The target is UPF0122 protein AN640_05395, from unclassified Candidatus Epulonipiscium.

Target sequence: MEKFIEITYLFDFYHSLLTQKQQDIIVKYYFEDLSLAEIGEILNISRQGVYDSVKKAEHKLFEHEQKLKLWHKFKKQNNLLNQLEELEIDNLAVKDLIHQLRSEL

Starting nanobody, numbered sequentially along the chain: QVQLVESGGGLVQAGGSLRLSCAASGYTSSIFFMGWYRQAPGKERELVAGISARLGLTYYADSVKGRFTISRDNAKNTVYLQMNSLKPEDTAVYYCAAWTYSNPDVPYWGQGTQVTVSS

In silico complex, binder last:
């Protein structure tokens, strides 16, 4: 479950930086919930070959986050906006700016 | 801070249909995945269907594939679960959940809506 959710948000940010083959294997395994054996039948490769391909695609997603940190930055910005709203600043201009910042994320 | 409000549950005969709705409010732009969970009495809560926010990729549990369809109306920040060909084993409380980038390990939960399928 945690791995599935983690892969989901990494894929949201980085799917276009994966090869088409890597995108396909992630979608089949995590979003179509196919077993390694089922994917192997579809792709005409062994269960172990599927497992290796899934792990390689996962590694690429983590590698992109390690280099680009888009998820980390997005998380940090959302946390700062949450903290700012918790201050309950009674100023319409401030409230409007917070709203604008959230819409750009 | 995301709030989820479910609607659409009820009593239906086997073979019938229901459509559940989950309206999200608050910081909905931080949602990356929304799903429907269900919990029957004495059982653990299970993910039934889900949809990713940016790519619209869908997930279905084996027990509901071909019968249930999840969809999202981005303009209304609402996720729907169309449940067709309902069976008595689909009887459960159905919960909407939303996973956010700010707290990806713990989803926001709705209050739940009862679905009862009579034979």
């Amino acid at each position: 479950m945690e791995k599935f959710i983690e892969i989901t948000y990494l894929f949201d940010f980085y799917h276009s930086l994966l090869t088409q083959k890597q995108q396909d294997i992630i979608v089949k395994y995590y979003f179509e919930d196919l077993s390694l054996a089922e994917i192997g039948e579809i792709l005409n490769i062994s269960r172990q070959g599927v497992y290796d391909s899934v792990k390689k695609a996962e590694h690429k997603l983590f590698e992109h986050e390690q280099k680009l940190k888009l998820w980390h930055k997005f998380k940090k910005q959302n946390n700062l906006l949450n903290q700012l709203e918790e201050l309950e600043i009674d100023n319409l201009a401030v409230k409007d700016l917070i709203h604008q910042l959230r819409s750009e994320l | 801070q995301v709030q989820l409000v479910e609607s659409g549950g009820g009593l239906v005969q086997a073979g019938g249909s229901l459509r559940l709705s989950c309206a999200a409010s608050g910081y909905t732009s931080s949602i990356f995945f929304m799903g429907w969970y269900r919990q029957a009495p004495g059982k653990e809560r299970e993910l039934v269907a889900g949809i990713s926010a940016r790519l619209g990729l869908t997930y279905y549990a084996d027990s509901v594939k071909g019968r249930f369809t999840i969809s999202r109306d981005n303009a209304k920040n609402t996720v729907y679960l169309q449940m067709n060909s309902l069976k008595p084993e689909d009887t459960a409380v159905y919960y909407c959940a939303a996973w956010t980038y700010s707290n990806p390990d713990v989803p926001y939960w709705g209050q739940g809506t009862q679905v009862t399928v009579s034979s």

Every structure and every effect on binding described here comes from a computer model's assessment of the interface, not from measurement.

What happens with p.Leu57Val, in the binder's CDR2? Leu57 rests against the target's Phe11 and Phe31. The variant is predicted to bind more weakly than the starting design, which remains the template, the best design so far and the basis for further replacements. The model cannot place the variant reliably, but valine is shorter than leucine and may fall short of the two rings.

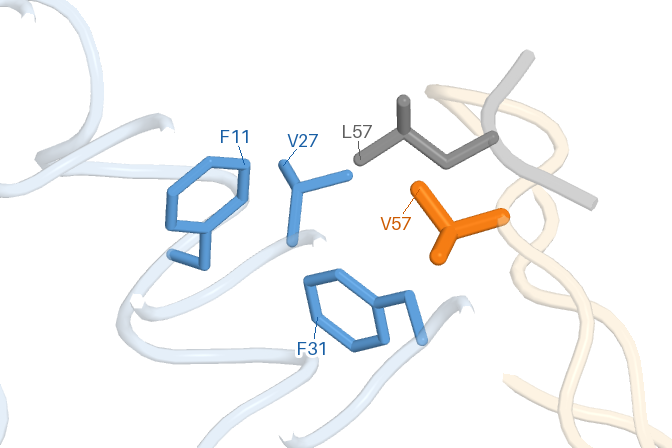
The p.Leu57Val replacement, with the old side chain in gray, the new one in orange and target residues Phe11, Val27 and Phe31 in blue. The close-ups each come from a single predicted structure, whose polar contacts are dashed; the text counts only contacts that most of the models share.

How does p.Phe33Arg, in CDR1, affect the interface? The binder's Phe33 lies against target Phe4 and Thr8. The calculation disfavors the replacement, so phenylalanine stays. No dependable binding position emerges, plausibly because arginine brings a charge to a largely nonpolar stretch of helix.

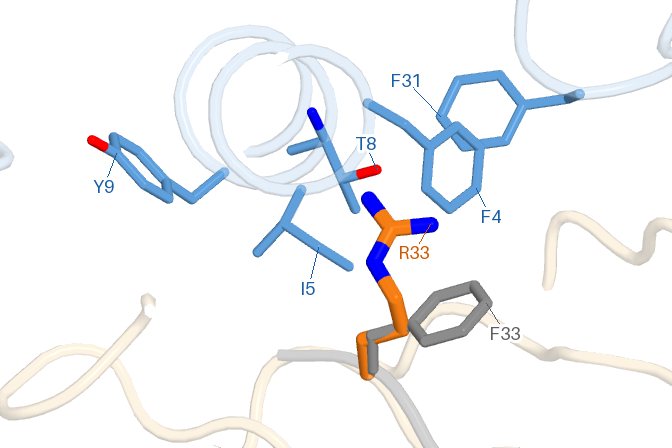
The p.Phe33Arg variant laid onto the template's pose, with target Phe4, Ile5, Thr8, Tyr9 and Phe31.

What comes of combining p.Phe32Val and p.Leu55Ser? Phe32 in CDR1 covers the target's Ile5, Thr8 and Tyr9, while Leu55 in CDR2 meets its Phe11 and His15. Weaker binding is predicted, and neither replacement is kept. The new arrangement is uncertain. Both changes remove nonpolar surface, so either or both could be responsible.

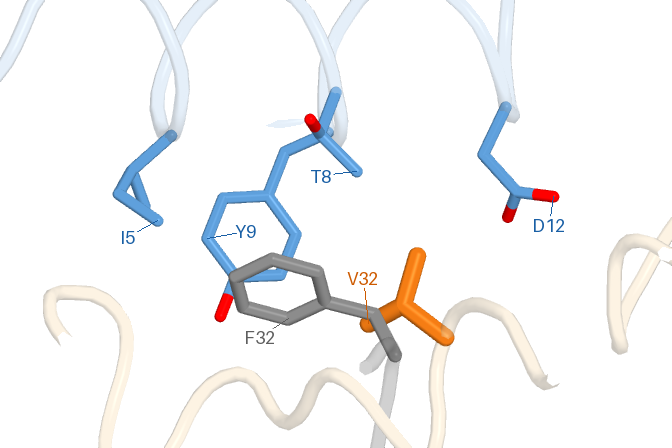
The p.Phe32Val replacement beside target Ile5, Thr8, Tyr9 and Asp12.

What does p.Trp99Arg do in CDR3? The binder's Trp99 leans on target Ile5. Predicted binding is about the same, and the template keeps tryptophan. Arg99 also touches Ile5, suggesting that the hydrocarbon part of its side chain can stand in for the ring.

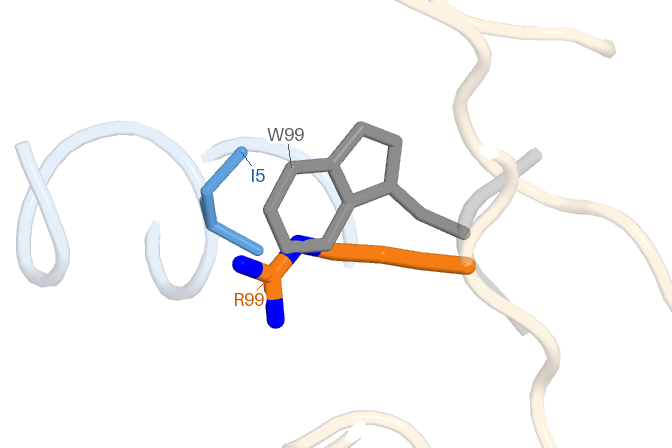
The p.Trp99Arg replacement next to target Ile5.

How does a variant carrying p.Ala53Ile and p.Asp105Asn fare? Neither Ala53 in CDR2 nor Asp105 in CDR3 touches the target consistently. This variant is predicted to bind far more tightly and becomes the template. Ile53 has no lasting contact either, and Asn105 only grazes target Glu2. Elsewhere, binder Tyr27 now meets target Asn78, and binder Leu47 and Trp99 reach target Met1. Removing a negative charge near Glu2 may relieve repulsion, although this variant alone cannot separate the two replacements.

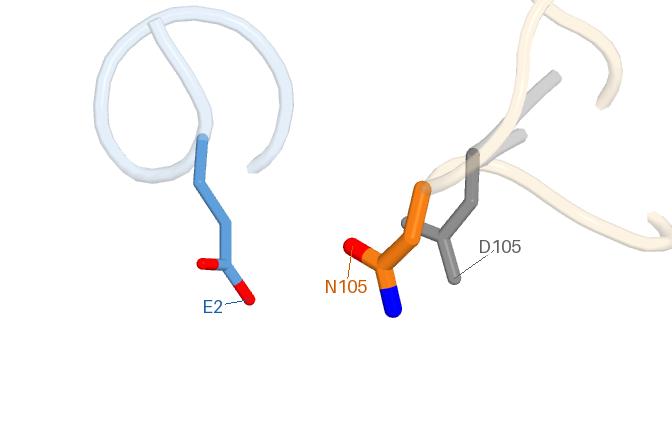
The p.Asp105Asn replacement near target Glu2.

What is the effect of p.Phe32Trp? Phe32 is the CDR1 ring that lies over target Ile5, Thr8 and Tyr9. The variant is strongly disfavored by the calculation and is dropped. Its placement on the target is unresolved. Tryptophan is still aromatic, but its double ring may be too large for a site that phenylalanine already fills.

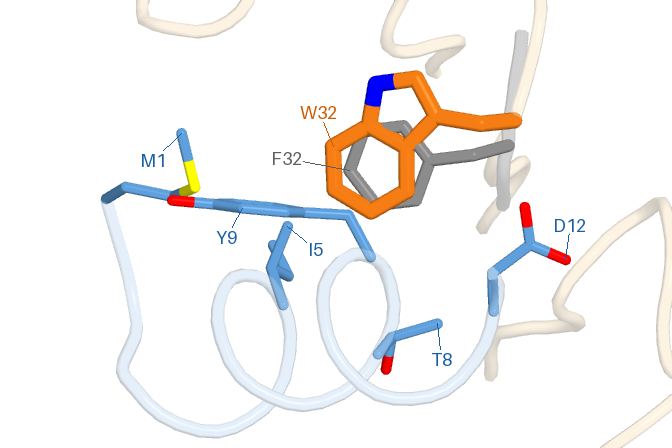
The p.Phe32Trp replacement with target Met1, Ile5, Thr8, Tyr9 and Asp12.

How does p.Trp99Phe compare with the template? The binder's Trp99 now touches both Met1 and Ile5 of the target. The calculation finds little difference, so tryptophan remains. Phe99 holds on to Ile5 but not Met1. Since tryptophan, arginine and phenylalanine all reach Ile5, that contact appears to make few demands on side-chain chemistry.

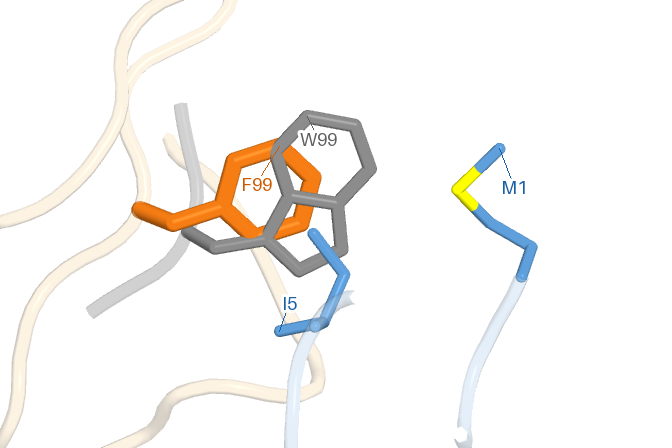
The p.Trp99Phe replacement beside target Met1 and Ile5.

What follows from p.Tyr59Gly together with p.Pro104Phe? Tyr59 in CDR2 lies against target Asp33, and Pro104 in CDR3 nestles against target Tyr9 and Trp71. The pair is predicted to bind much more weakly, leaving the template unchanged. The model finds no convincing complex. Glycine removes a side chain and loosens the backbone, while phenylalanine trades a compact, rigid residue for a bulky one, and either could disturb the fit.

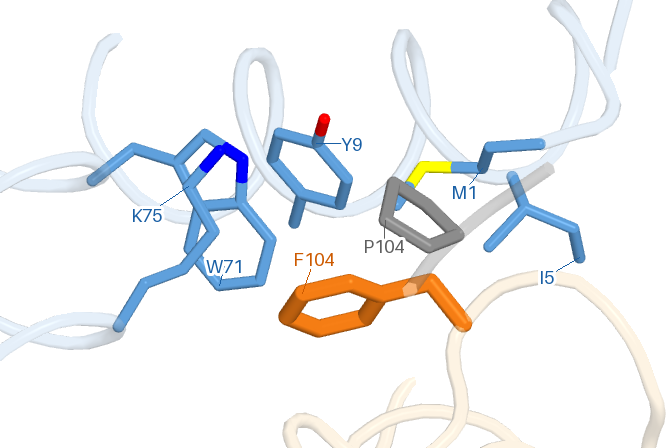
The p.Pro104Phe replacement with target Met1, Ile5, Tyr9, Trp71 and Lys75.

What happens when p.Asn105Asp restores the original CDR3 residue while Ile53 stays? The binder's Asn105 makes only glancing contact with target Glu2. Far weaker binding is predicted, and asparagine is retained. Asp105 has no stable partner, and binder Tyr101 loses a backbone hydrogen bond to target Trp71. This variant isolates position 105 and shows that asparagine matters to the prediction, probably because the similarly sized aspartate is repelled by Glu2.

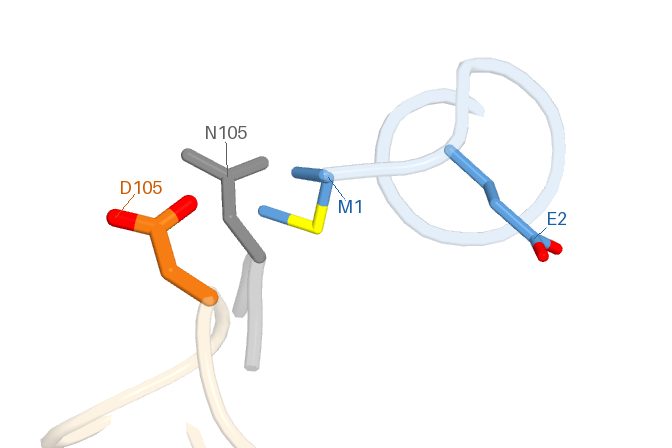
The p.Asn105Asp replacement near target Met1 and Glu2.

How do p.Leu55Ile and p.Tyr101Phe perform together? Leu55 in CDR2 touches target Phe11 and His15. Tyr101 in CDR3 sits among target Tyr9, Phe13, Trp71 and Phe74, with a hydrogen bond to Asp12 and a backbone hydrogen bond to Trp71. The calculation heavily disfavors the pair, and both are discarded. No trustworthy contacts can be read from the model. Phenylalanine lacks the hydroxyl that can bond to Asp12, and isoleucine branches closer to the backbone than leucine, but their effects cannot be told apart.

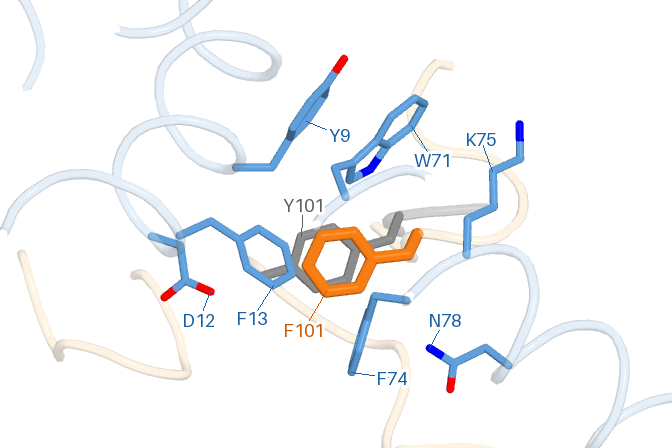
The p.Tyr101Phe replacement among target residues including Tyr9, Asp12, Phe13, Trp71 and Phe74.

What does p.Pro104Met do? The binder's proline ring rests on target Tyr9 and Trp71. This variant is predicted to bind far more weakly, so proline stays. The binder takes up no well-defined position. Methionine is nonpolar too, which suggests that proline's compact shape, or its restraint on the CDR3 backbone, matters more than hydrophobicity alone.

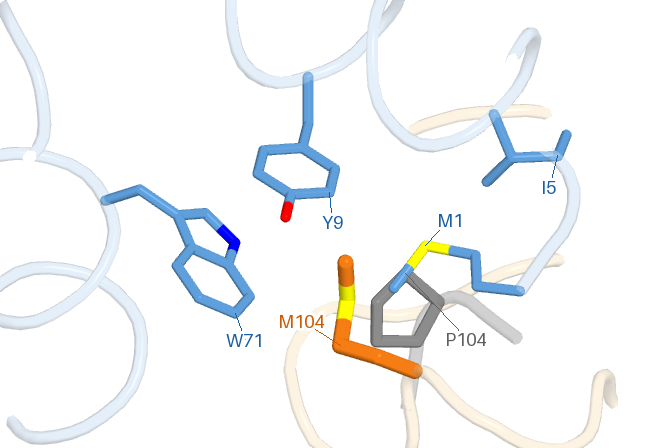
The p.Pro104Met replacement with target Met1, Ile5, Tyr9 and Trp71.

How does the design respond to p.Ile53Phe? Ile53 in CDR2 has no persistent contact with the target. The replacement is strongly disfavored by the calculation and is not adopted. Phe53 finds no regular partner either, yet binder Arg54 loses its salt bridge to target Asp12, binder Leu57 leaves target Val27, and binder Trp99 leaves target Met1. The larger ring may reshape CDR2 and shift how the binder sits.

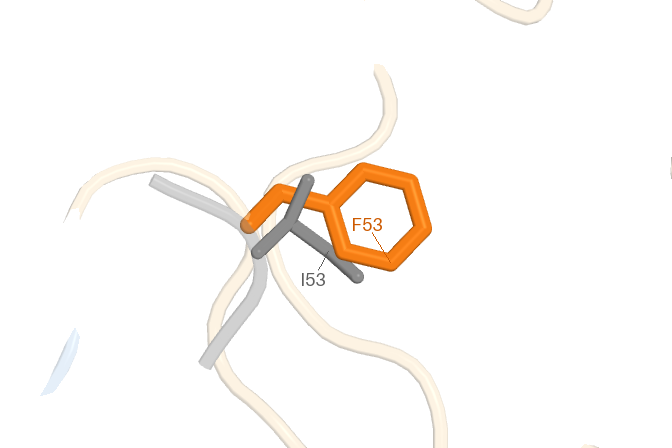
The p.Ile53Phe replacement, with no target residue close enough to be drawn.

What results from p.Ser29Arg, in CDR1? The binder's Ser29 just brushes target Arg102. Tighter binding is predicted, and the variant becomes the template. Arg29 hydrogen-bonds to the backbone of target Arg102, Ser103 and Leu105 and lies against Ser103, while binder Tyr101 gains packing against target Asp12. Arginine's reach and positive charge probably suit the exposed carbonyl oxygens where the target's last helix ends.

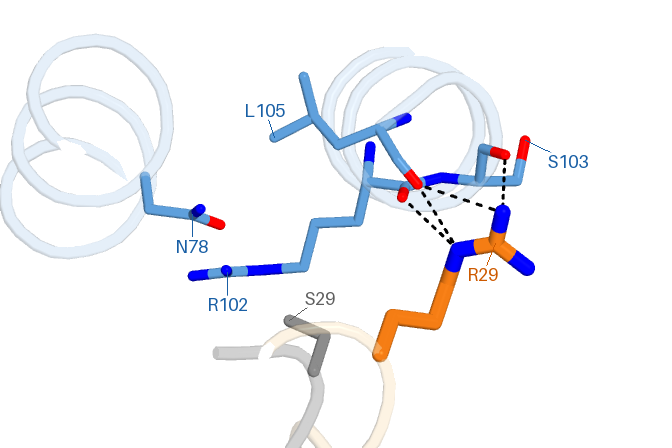
The p.Ser29Arg replacement with target Asn78, Arg102, Ser103 and Leu105.

How does p.Leu57Ile turn out? In the template, this CDR2 leucine contacts target Phe11, Val27 and Phe31. The variant is predicted to bind much more weakly, and leucine is kept. The model offers no reliable geometry. Isoleucine matches leucine in size but, like valine, branches right beside the backbone, so shape may explain both results better than size does.

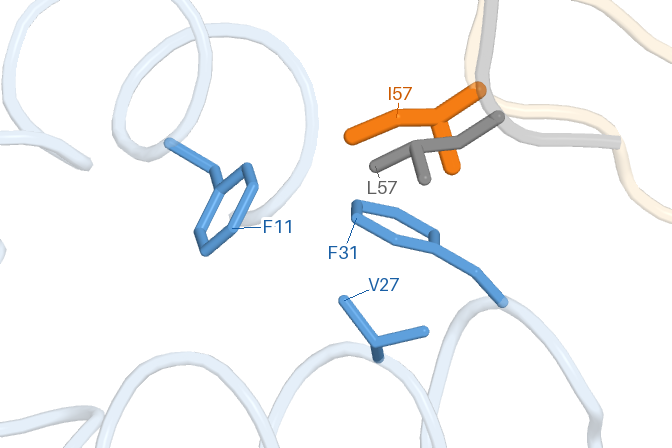
The p.Leu57Ile replacement beside target Phe11, Val27 and Phe31.

What about p.Pro104Arg? The binder's Pro104 still lies against target Tyr9 and Trp71. The calculation disfavors arginine by a wide margin, and the template stands. Arg104 makes no sustained contact, binder Trp99 loses target Met1, and binder Tyr101 stops packing against target Tyr9 and Asp12. New hydrogen bonds join binder Lys65 to the backbone of target Glu32 and binder Asn103 to target Asn79, and Tyr101 forms a backbone hydrogen bond with target Asn78. These apparently cannot make up for the lost packing, which again may depend on proline's shape and rigidity.

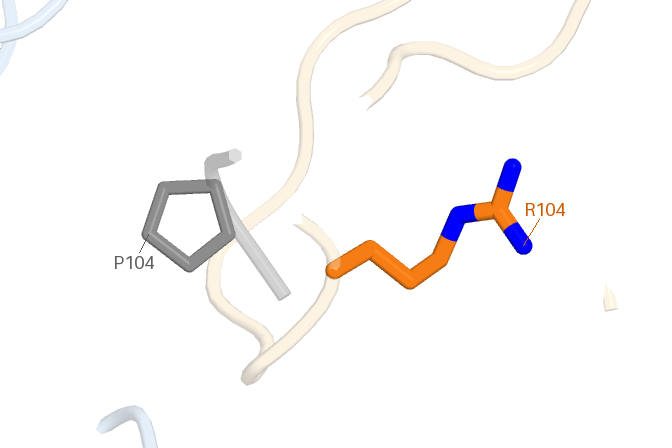
The template laid onto the pose of the p.Pro104Arg variant, with no target residue close enough to be drawn.

What does p.Ser102Thr change in CDR3? The binder's Ser102 is only in faint contact with target Lys75. The variant is favored by the calculation and takes over as the template. Thr102 settles against target Asn78, although binder Phe33 loses a contact with target Ile5. Threonine's extra methyl group likely adds packing surface while preserving a hydroxyl suited to these polar surroundings.

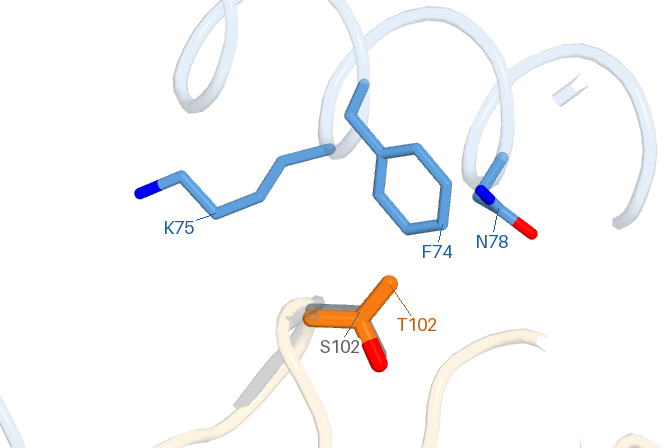
The p.Ser102Thr replacement with target Phe74, Lys75 and Asn78.

The best design overall carries p.Ser29Arg, p.Ala53Ile, p.Ser102Thr and p.Asp105Asn. Its interface is modelled with confidence, and it is predicted to bind far more tightly than the starting nanobody.

Final sequence: QVQLVESGGGLVQAGGSLRLSCAASGYTRSIFFMGWYRQAPGKERELVAGISIRLGLTYYADSVKGRFTISRDNAKNTVYLQMNSLKPEDTAVYYCAAWTYTNPNVPYWGQGTQVTVSS

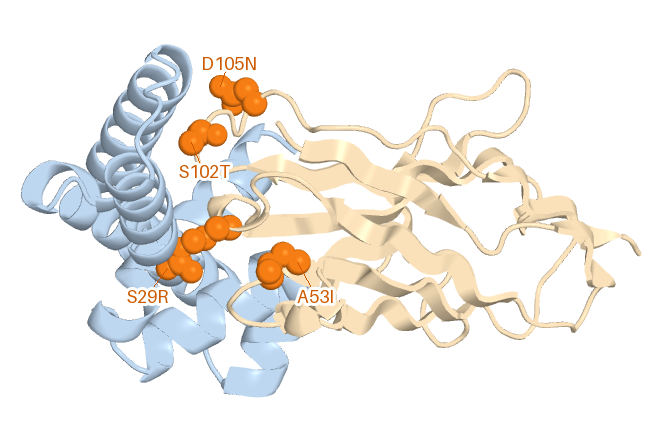
The whole final complex, with the target in pale blue, the binder in pale orange and the side chains that differ from the start as orange spheres.

Against this target, the predictions favor closely fitted nonpolar side chains: binder Phe32 and Phe33 on the first helix, Leu57 against target Phe11, Val27 and Phe31, and Pro104 against target Tyr9 and Trp71. Binder Leu55 extends this surface, and Tyr101 combines aromatic packing with a hydrogen bond to target Asp12, though these two are only tested together.

Around that core, the calculation prefers arginine at binder position 29 to reach the target's terminal backbone, threonine at 102 against target Asn78, and neutral asparagine at 105 near target Glu2. Binder position 99 tolerates tryptophan, phenylalanine or arginine. The predictions argue against giving the binder aspartate at 105, arginine at 33, tryptophan at 32, phenylalanine at 53, valine or isoleucine at 57, or a long, flexible side chain in place of Pro104.